# Mutating a minibinder against a cold shock domain-containing protein

The target is a cold shock domain-containing protein from Nocardiaceae, or possibly one domain of it.

Target sequence: MTVGVVRSWYGEEGWGVIDSAETPGGCWVHFSHLWAGAMPKAAPGQSLAVRTSGTRQLRVGETVDFDWEAVTQDGFAFRATDVRPDGEPPRWEIVESTGGYASFVDINFDESQ

Starting 69-residue binder: NEEAYKIYIFVDKEGNIVRLDVRVERRDEKGTPIPTEEIIIFPNDEELEEKLKELKKKKNVKIFVRKYL

This is the structural model for those sequences.
């Protein structure tokens, strides 16, 4: 992994830029490439939903370890593929888990139906 | 309505949806944002489209599609 410093973070769209000597001009990063820690995995045929408080994001000036590839993304010559921020990974709570039935007990994104 | 939803749809190289990431923003009575939640859904193939339709029915929805990130 390469060591870099977060230049910018655009939280609404969920992307930002990491600076490093190995990625001149900056490396584009999406929140989905941030390390998710020990997130539960769905078994074959299982449907799974997990929740954490807050959102995965970077902080400007934060030092990170990251992997990258040389691919043009939004005008950047580099794109991050795995980013390990300093600090603890998110903690996930299972909020729905159903077996091979392909049925859900309840995922409630509002209180009325 | 005091909730806003941002739905990130992740697709693989073949264009199949493999994951939904849902961010729920809530606002107090003054319109000030309060702590958000991130919910990740790993649907099986048969439930995926129905889950998307349910999510799209929410008020104040923004949808982002990310191809093979």
């Amino acid at each position: 992994m390469t060591v870099g410093v977060v230049r910018s973070w655009y939280g609404e769209e969920g992307w930002g830029v990491i600076d490093s000597a190995e990625t001149p001009g900056g490396c584009w990063v999406h929140f989905s490439h941030l390390w998710a820690g020990a997130m539960p995995k769905a078994a074959p045929g299982q449907s799974l939903a997990v929740r954490t408080s807050g959102t995965r994001q970077l902080r400007v000036g934060e030092t990170v370890d990251f992997d990258w590839e040389a691919v043009t993304q939004d005008g950047f010559a580099f794109r991050a593929t795995d980013v390990r921020p300093d600090g603890e990974p998110p903690r996930w709570e299972i909020v729905e888990s159903t077996g091979g039935y392909a049925s859900f007990v309840d995922i409630n994104f509002d209180e009325s139906q | 309505n005091e909730e806003a939803y941002k739905i990130y749809i992740f697709v693989d190289k073949e264009g199949n949806i493999v994951r939904l990431d849902v961010r729920v923003e809530r606002r107090d009575e003054k319109g000030t944002p309060i702590p958000t939640e991130e919910i990740i859904i790993f649907p099986n193939d048969e439930e995926l489209e129905e889950k998307l339709k349910e999510l799209k029915k929410k008020k104040n929805v923004k949808i982002f599609v990310r191809k093979y990130l």

The site includes a target stretch from L48 to G54, whose backbone pairs with binder strand 3. Target E12, H30, F31 and R56 meet side chains across the binder's sheet. Below, target residues are always labelled as such; all others are the binder's. Every structure and binding outcome here is computed, not measured.

## Step 1: F to K at position 64

Swapped into the starting design, this mutation leaves predicted binding about the same. On strand 4, F64 only grazes target E12 and E13, and K64 grazes target E13 without forming a salt bridge. The start remains the baseline.

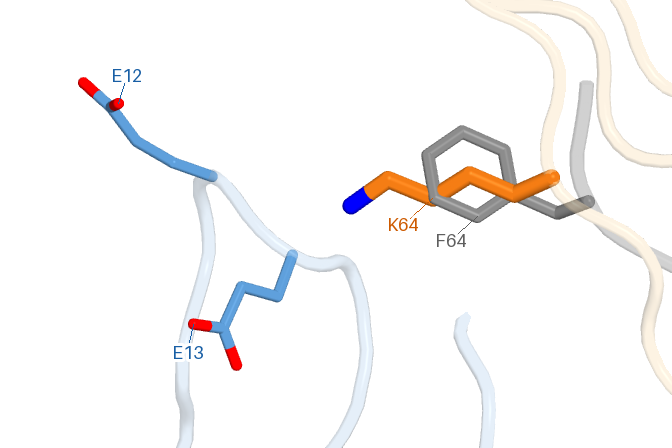
F to K at position 64 near target E12 and E13, with the old side chain gray, the new one orange and target residues blue. The close-ups each come from a single predicted structure, whose polar contacts are dashed; only those that persist from model to model count as bonds in the text.

## Step 2: E to N at position 47, R to Q at position 66

Bearing both mutations, the binder is predicted to bind with similar strength. Position 47, in the helix, loses its hydrogen bond to target S47. Position 66, on strand 4, loses one to target H30 but still rests against it. Neither bond appears essential, and the baseline stays.

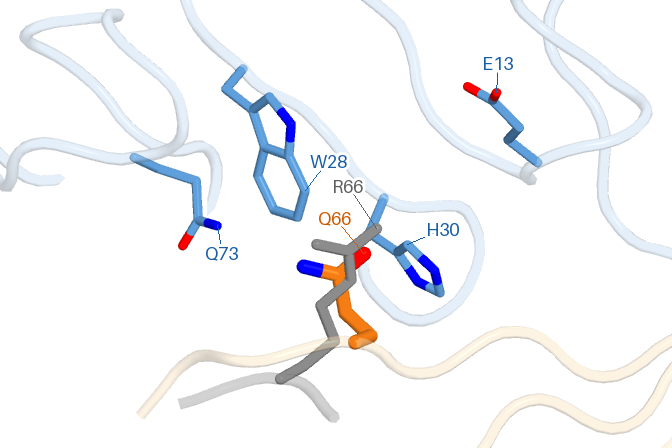
R to Q at position 66, with target W28 and H30.

## Step 3: E to H at position 38, I to Q at position 39

Following these strand 3 mutations, modelled binding is essentially unaltered. H38 keeps the backbone pairing with target T52 and meets target F31, but gives up glutamate's bonds to target G54 and R56. Q39 loses isoleucine's packing against target R51. Gains and losses may cancel; neither mutation is kept.

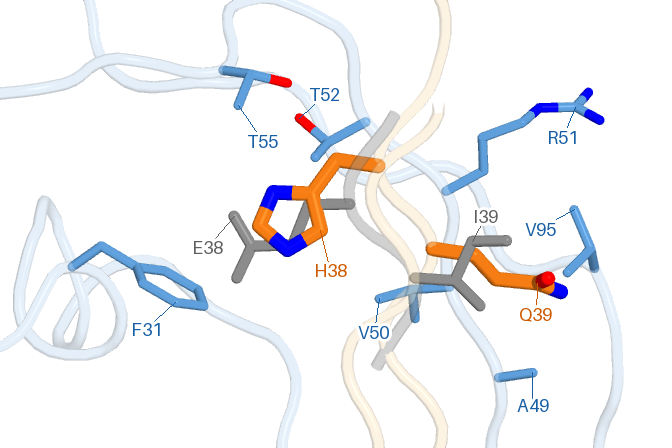
E to H at position 38 and I to Q at position 39, with target F31, R51 and T52.

## Step 4: E to S at position 47

In the baseline, this mutation makes little difference to predicted binding and is set aside. Serine only brushes target S47, again suggesting that glutamate's hydrogen bond there is dispensable.

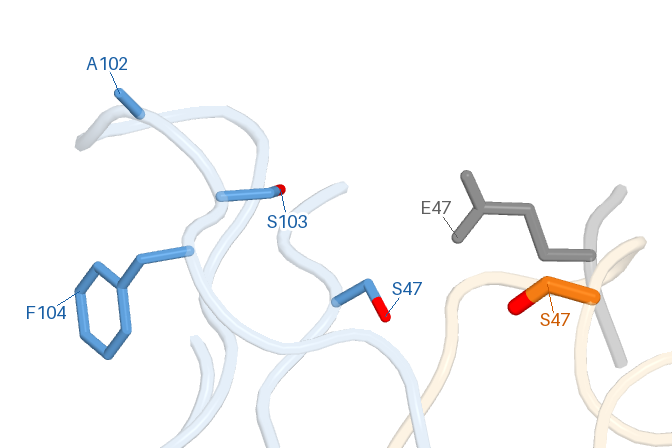
E to S at position 47, with target S47 and S103.

## Step 5: F to W at position 42

With tryptophan, the binder is expected to bind about as strongly. The larger ring keeps the contact with target M39 and adds packing against target A42, L48 and V50. D21 loses its salt bridge to target R56, which may offset this. F42 stays.

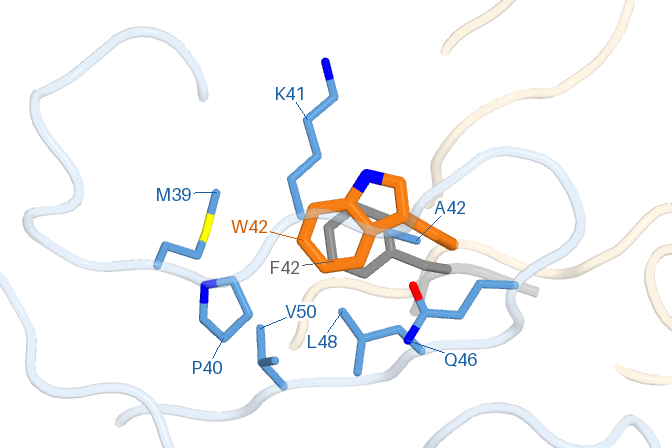
F to W at position 42, with target M39, A42, L48 and V50.

## Step 6: P to G at position 35, T to S at position 36

Following these mutations, predicted binding is enhanced, and the pair enters the baseline. Position 35 still has no lasting target contact, and S36 pairs with the target G54 backbone as threonine does. F64 settles against target E12, but it also does so in neutral steps 2 and 4. The contacts do not explain the gain.

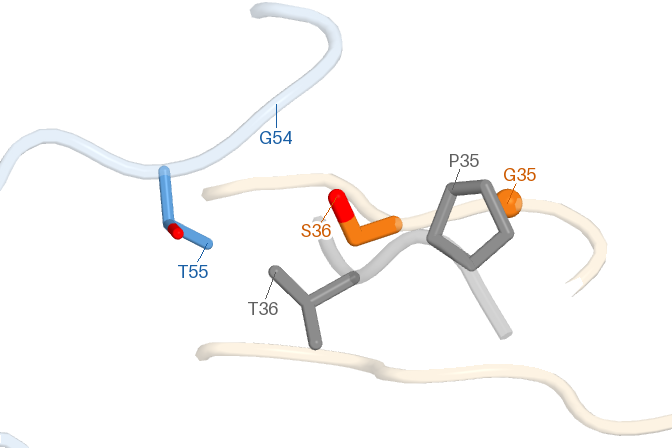
P to G at position 35 and T to S at position 36, with target G54 and T55.

## Step 7: R to Q at position 23, R to L at position 66

Swapped into the baseline, this pair boosts predicted binding and is carried forward. On strand 2, Q23 still lies against target F31 and T55, without arginine's hydrogen bond to the target R56 backbone. L66 keeps target H30 but loses packing with target W28 and a salt bridge to target D74. Less positive charge near target R56 may help, though neither mutation is tested alone.

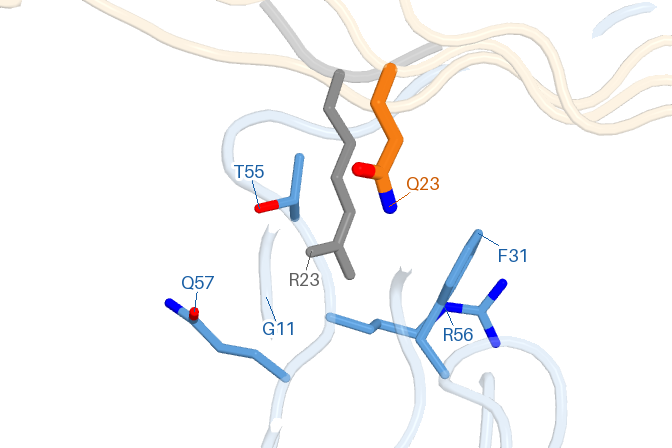
R to Q at position 23, with target F31, T55 and R56.

## Step 8: Y to R at position 5, E to R at position 38

Bearing both arginines, the binder is predicted to bind far less strongly, and the pair is dropped. Y5 has no stable target contact, whereas E38 forms a salt bridge with target R56. Repulsion from the reversed charge is plausible, but the new complex is too uncertain for its contacts to be read.

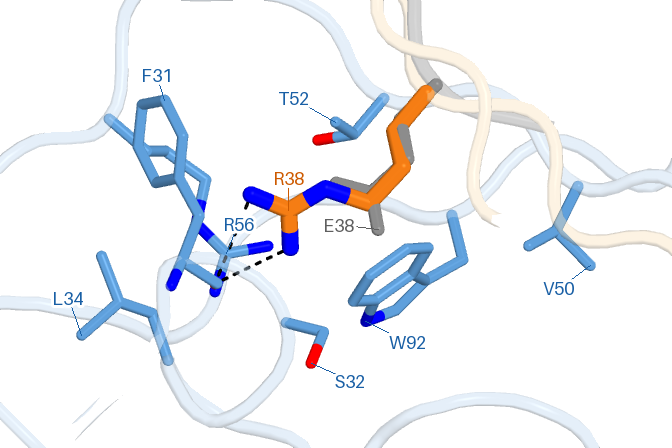
E to R at position 38, with target T52, R56 and W92.

## Step 9: E to M at position 38, K to E at position 58

After these mutations, computed binding is greatly reduced, so the baseline stands. M38 meets target F31 and still pairs with target T52, but loses glutamate's links to target G54, R56 and W92. Loop position 58 holds no persistent contact either way, making position 38 the likelier cause.

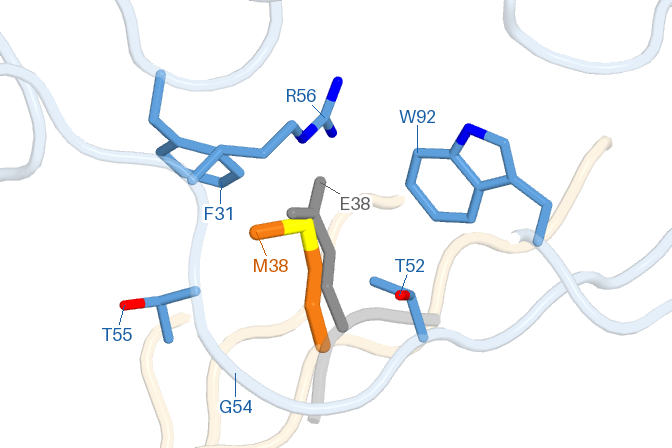
E to M at position 38, with target F31, T52 and R56.

## Step 10: Q to S at position 23, E to L at position 37

Placed in the baseline, this pair severely impairs predicted binding and is discarded. The short S23 scarcely reaches target F31 and loses target T55. L37 still touches target R51 but cannot form glutamate's salt bridge. The binder shifts, gaining contacts with target F109 while D21 loses target F31 and R56.

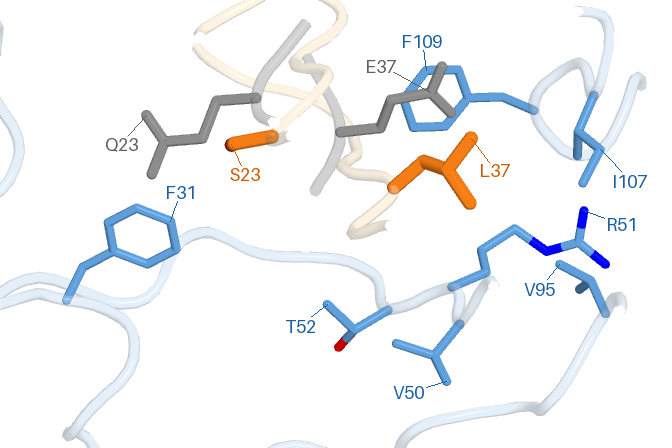
Q to S at position 23 and E to L at position 37, with target F31, R51 and F109.

## Step 11: E to F at position 38, L to Q at position 69

Carrying these mutations, the binder is expected to bind much more weakly; neither is kept. F38 only skims target R51 and T52, lacking glutamate's backbone bonds and salt bridge. D21 and E37 lose their salt bridges too. Position 69 is marginal before and after, so the loss probably centres on position 38.

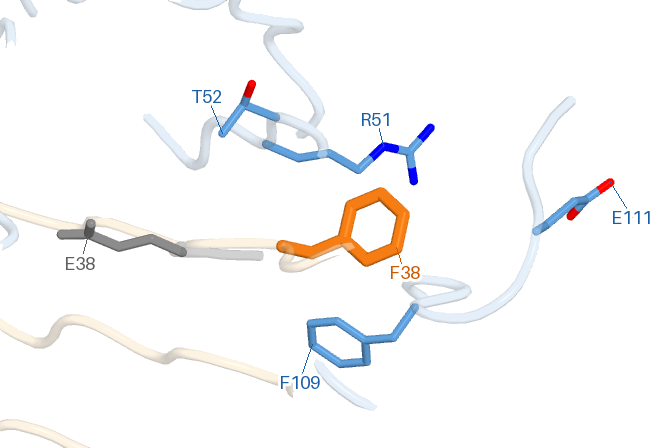
E to F at position 38, with target R51 and T52 and the old binder laid onto the new pose.

## Step 12: E to N at position 54, L to V at position 69

Following this pair, predicted binding is about the same. N54 gives the helix a contact with target F109, to no evident benefit, and V69 stays at the fringe near target R79. The baseline is unchanged.

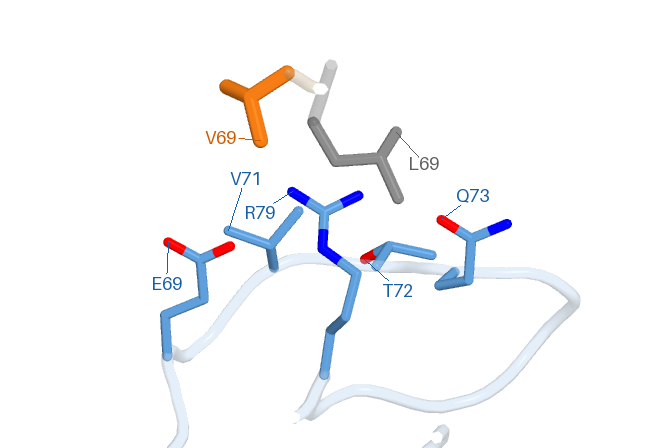
L to V at position 69, with target V71, Q73 and R79.

## Step 13: S to H at position 36, E to Y at position 38

Introduced together, these mutations sharply weaken modelled binding and are dropped. H36 preserves the backbone bond to target G54. Y38 lies against target F31, T52 and R56, but both position 38 and D21 lose their salt bridges to that arginine. Aromatic packing appears not to compensate here.

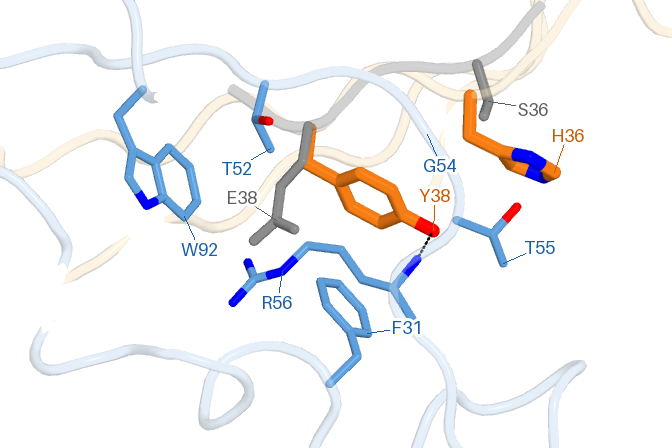
S to H at position 36 and E to Y at position 38, with target F31, G54 and R56.

## Step 14: E to R at position 37, E to D at position 38

With this pair, the binder is predicted to bind far less strongly, and the baseline holds. The shorter D38 retains the salt bridge to target R56 but not the backbone pairing with target T52 and G54. R37 loses the salt bridge to target R51, and the binder shifts. An acid at position 38 is apparently not enough by itself.

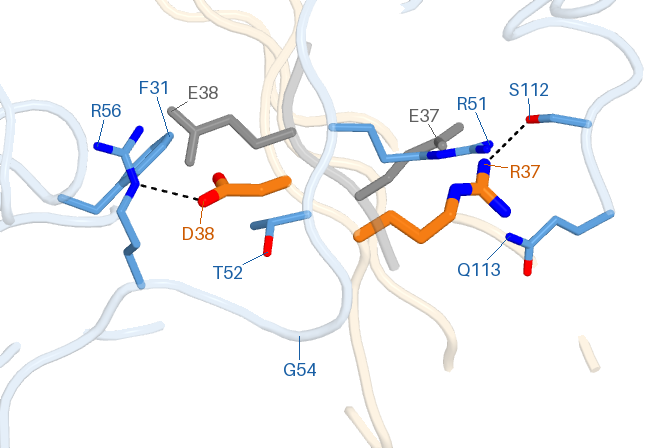
E to R at position 37 and E to D at position 38, with target R51, T52 and R56.

## Step 15: V to P at position 61

Following this mutation, computed binding improves, and P61 joins the baseline. Neither residue at this loop position holds a target contact, and the only addition is E47 packing against target S47. Proline may stiffen the loop before strand 4, but the contacts offer little explanation.

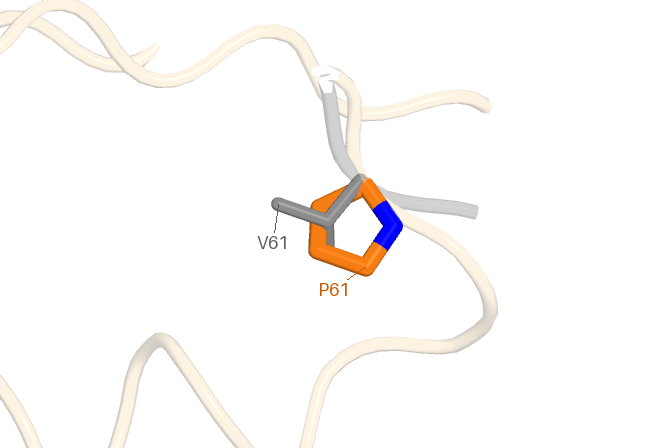
V to P at position 61, with no target residue near enough to draw.

## Step 16: Y to Q at position 68

Swapped into the baseline, this mutation impairs predicted binding, so Y68 stays. The Y68 backbone hydrogen-bonds to target R79, while Q68 makes no lasting contact. The ring may help position the binder's tail.

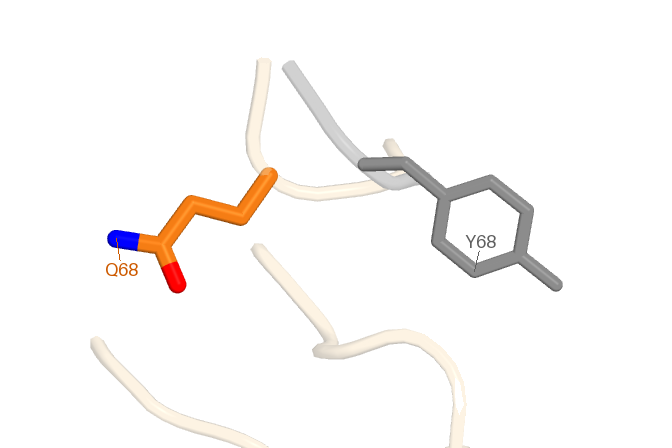
Y to Q at position 68, with no target residue near enough to draw.

## Step 17: Q to R at position 23, L to R at position 66

Bearing its original arginines again, the binder is predicted to bind less strongly, and they are not kept. R23 regains its bond to the target R56 backbone, and R66 its contact with target W28. However, R19 again sits near the like charge of target R56, and Y8 and I40 lose packing with target H30 and M39, respectively. This agrees with step 7 without separating the two positions.

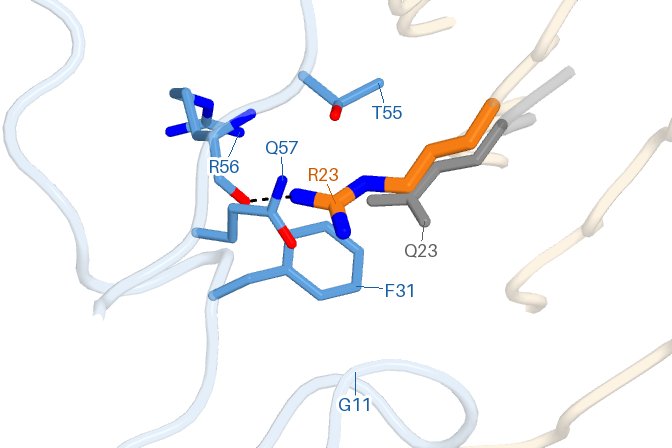
Q to R at position 23, with target F31, T55 and R56.

## The final design

The best design comes from step 15. It carries G35, S36, Q23, L66 and P61, and is predicted to bind far better than the start, with a confidently modelled interface.

Final sequence: NEEAYKIYIFVDKEGNIVRLDVQVERRDEKGTPIGSEEIIIFPNDEELEEKLKELKKKKNPKIFVLKYL

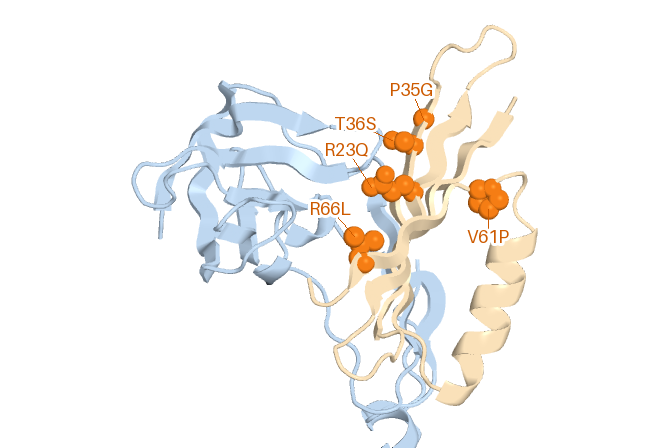
The whole final complex, with the target pale blue, the binder pale orange and side chains that differ from the start as orange spheres.

## What this target wants

The predictions favor a strand whose positions 36, 38, 40 and 42 pair with the target backbone, with hydrophobic I40 and F42 against target M39. They favor acids facing the target's arginines: E37 for target R51, and D21 and E38 for target R56. Aromatic Y8 and F10 cover the patch around target H30. Uncharged Q23 with L66, the small G35 with S36, P61 and Y68 are also preferred.

The predictions mainly argue against disturbing E37 and E38, or restoring arginines at both 23 and 66. Every pair that replaces either glutamate fares far worse, except H38 with Q39 in the starting design, although neither glutamate is ever changed alone. Positions 47 and 64 appear more tolerant, and extra bulk at 42 brings no predicted gain.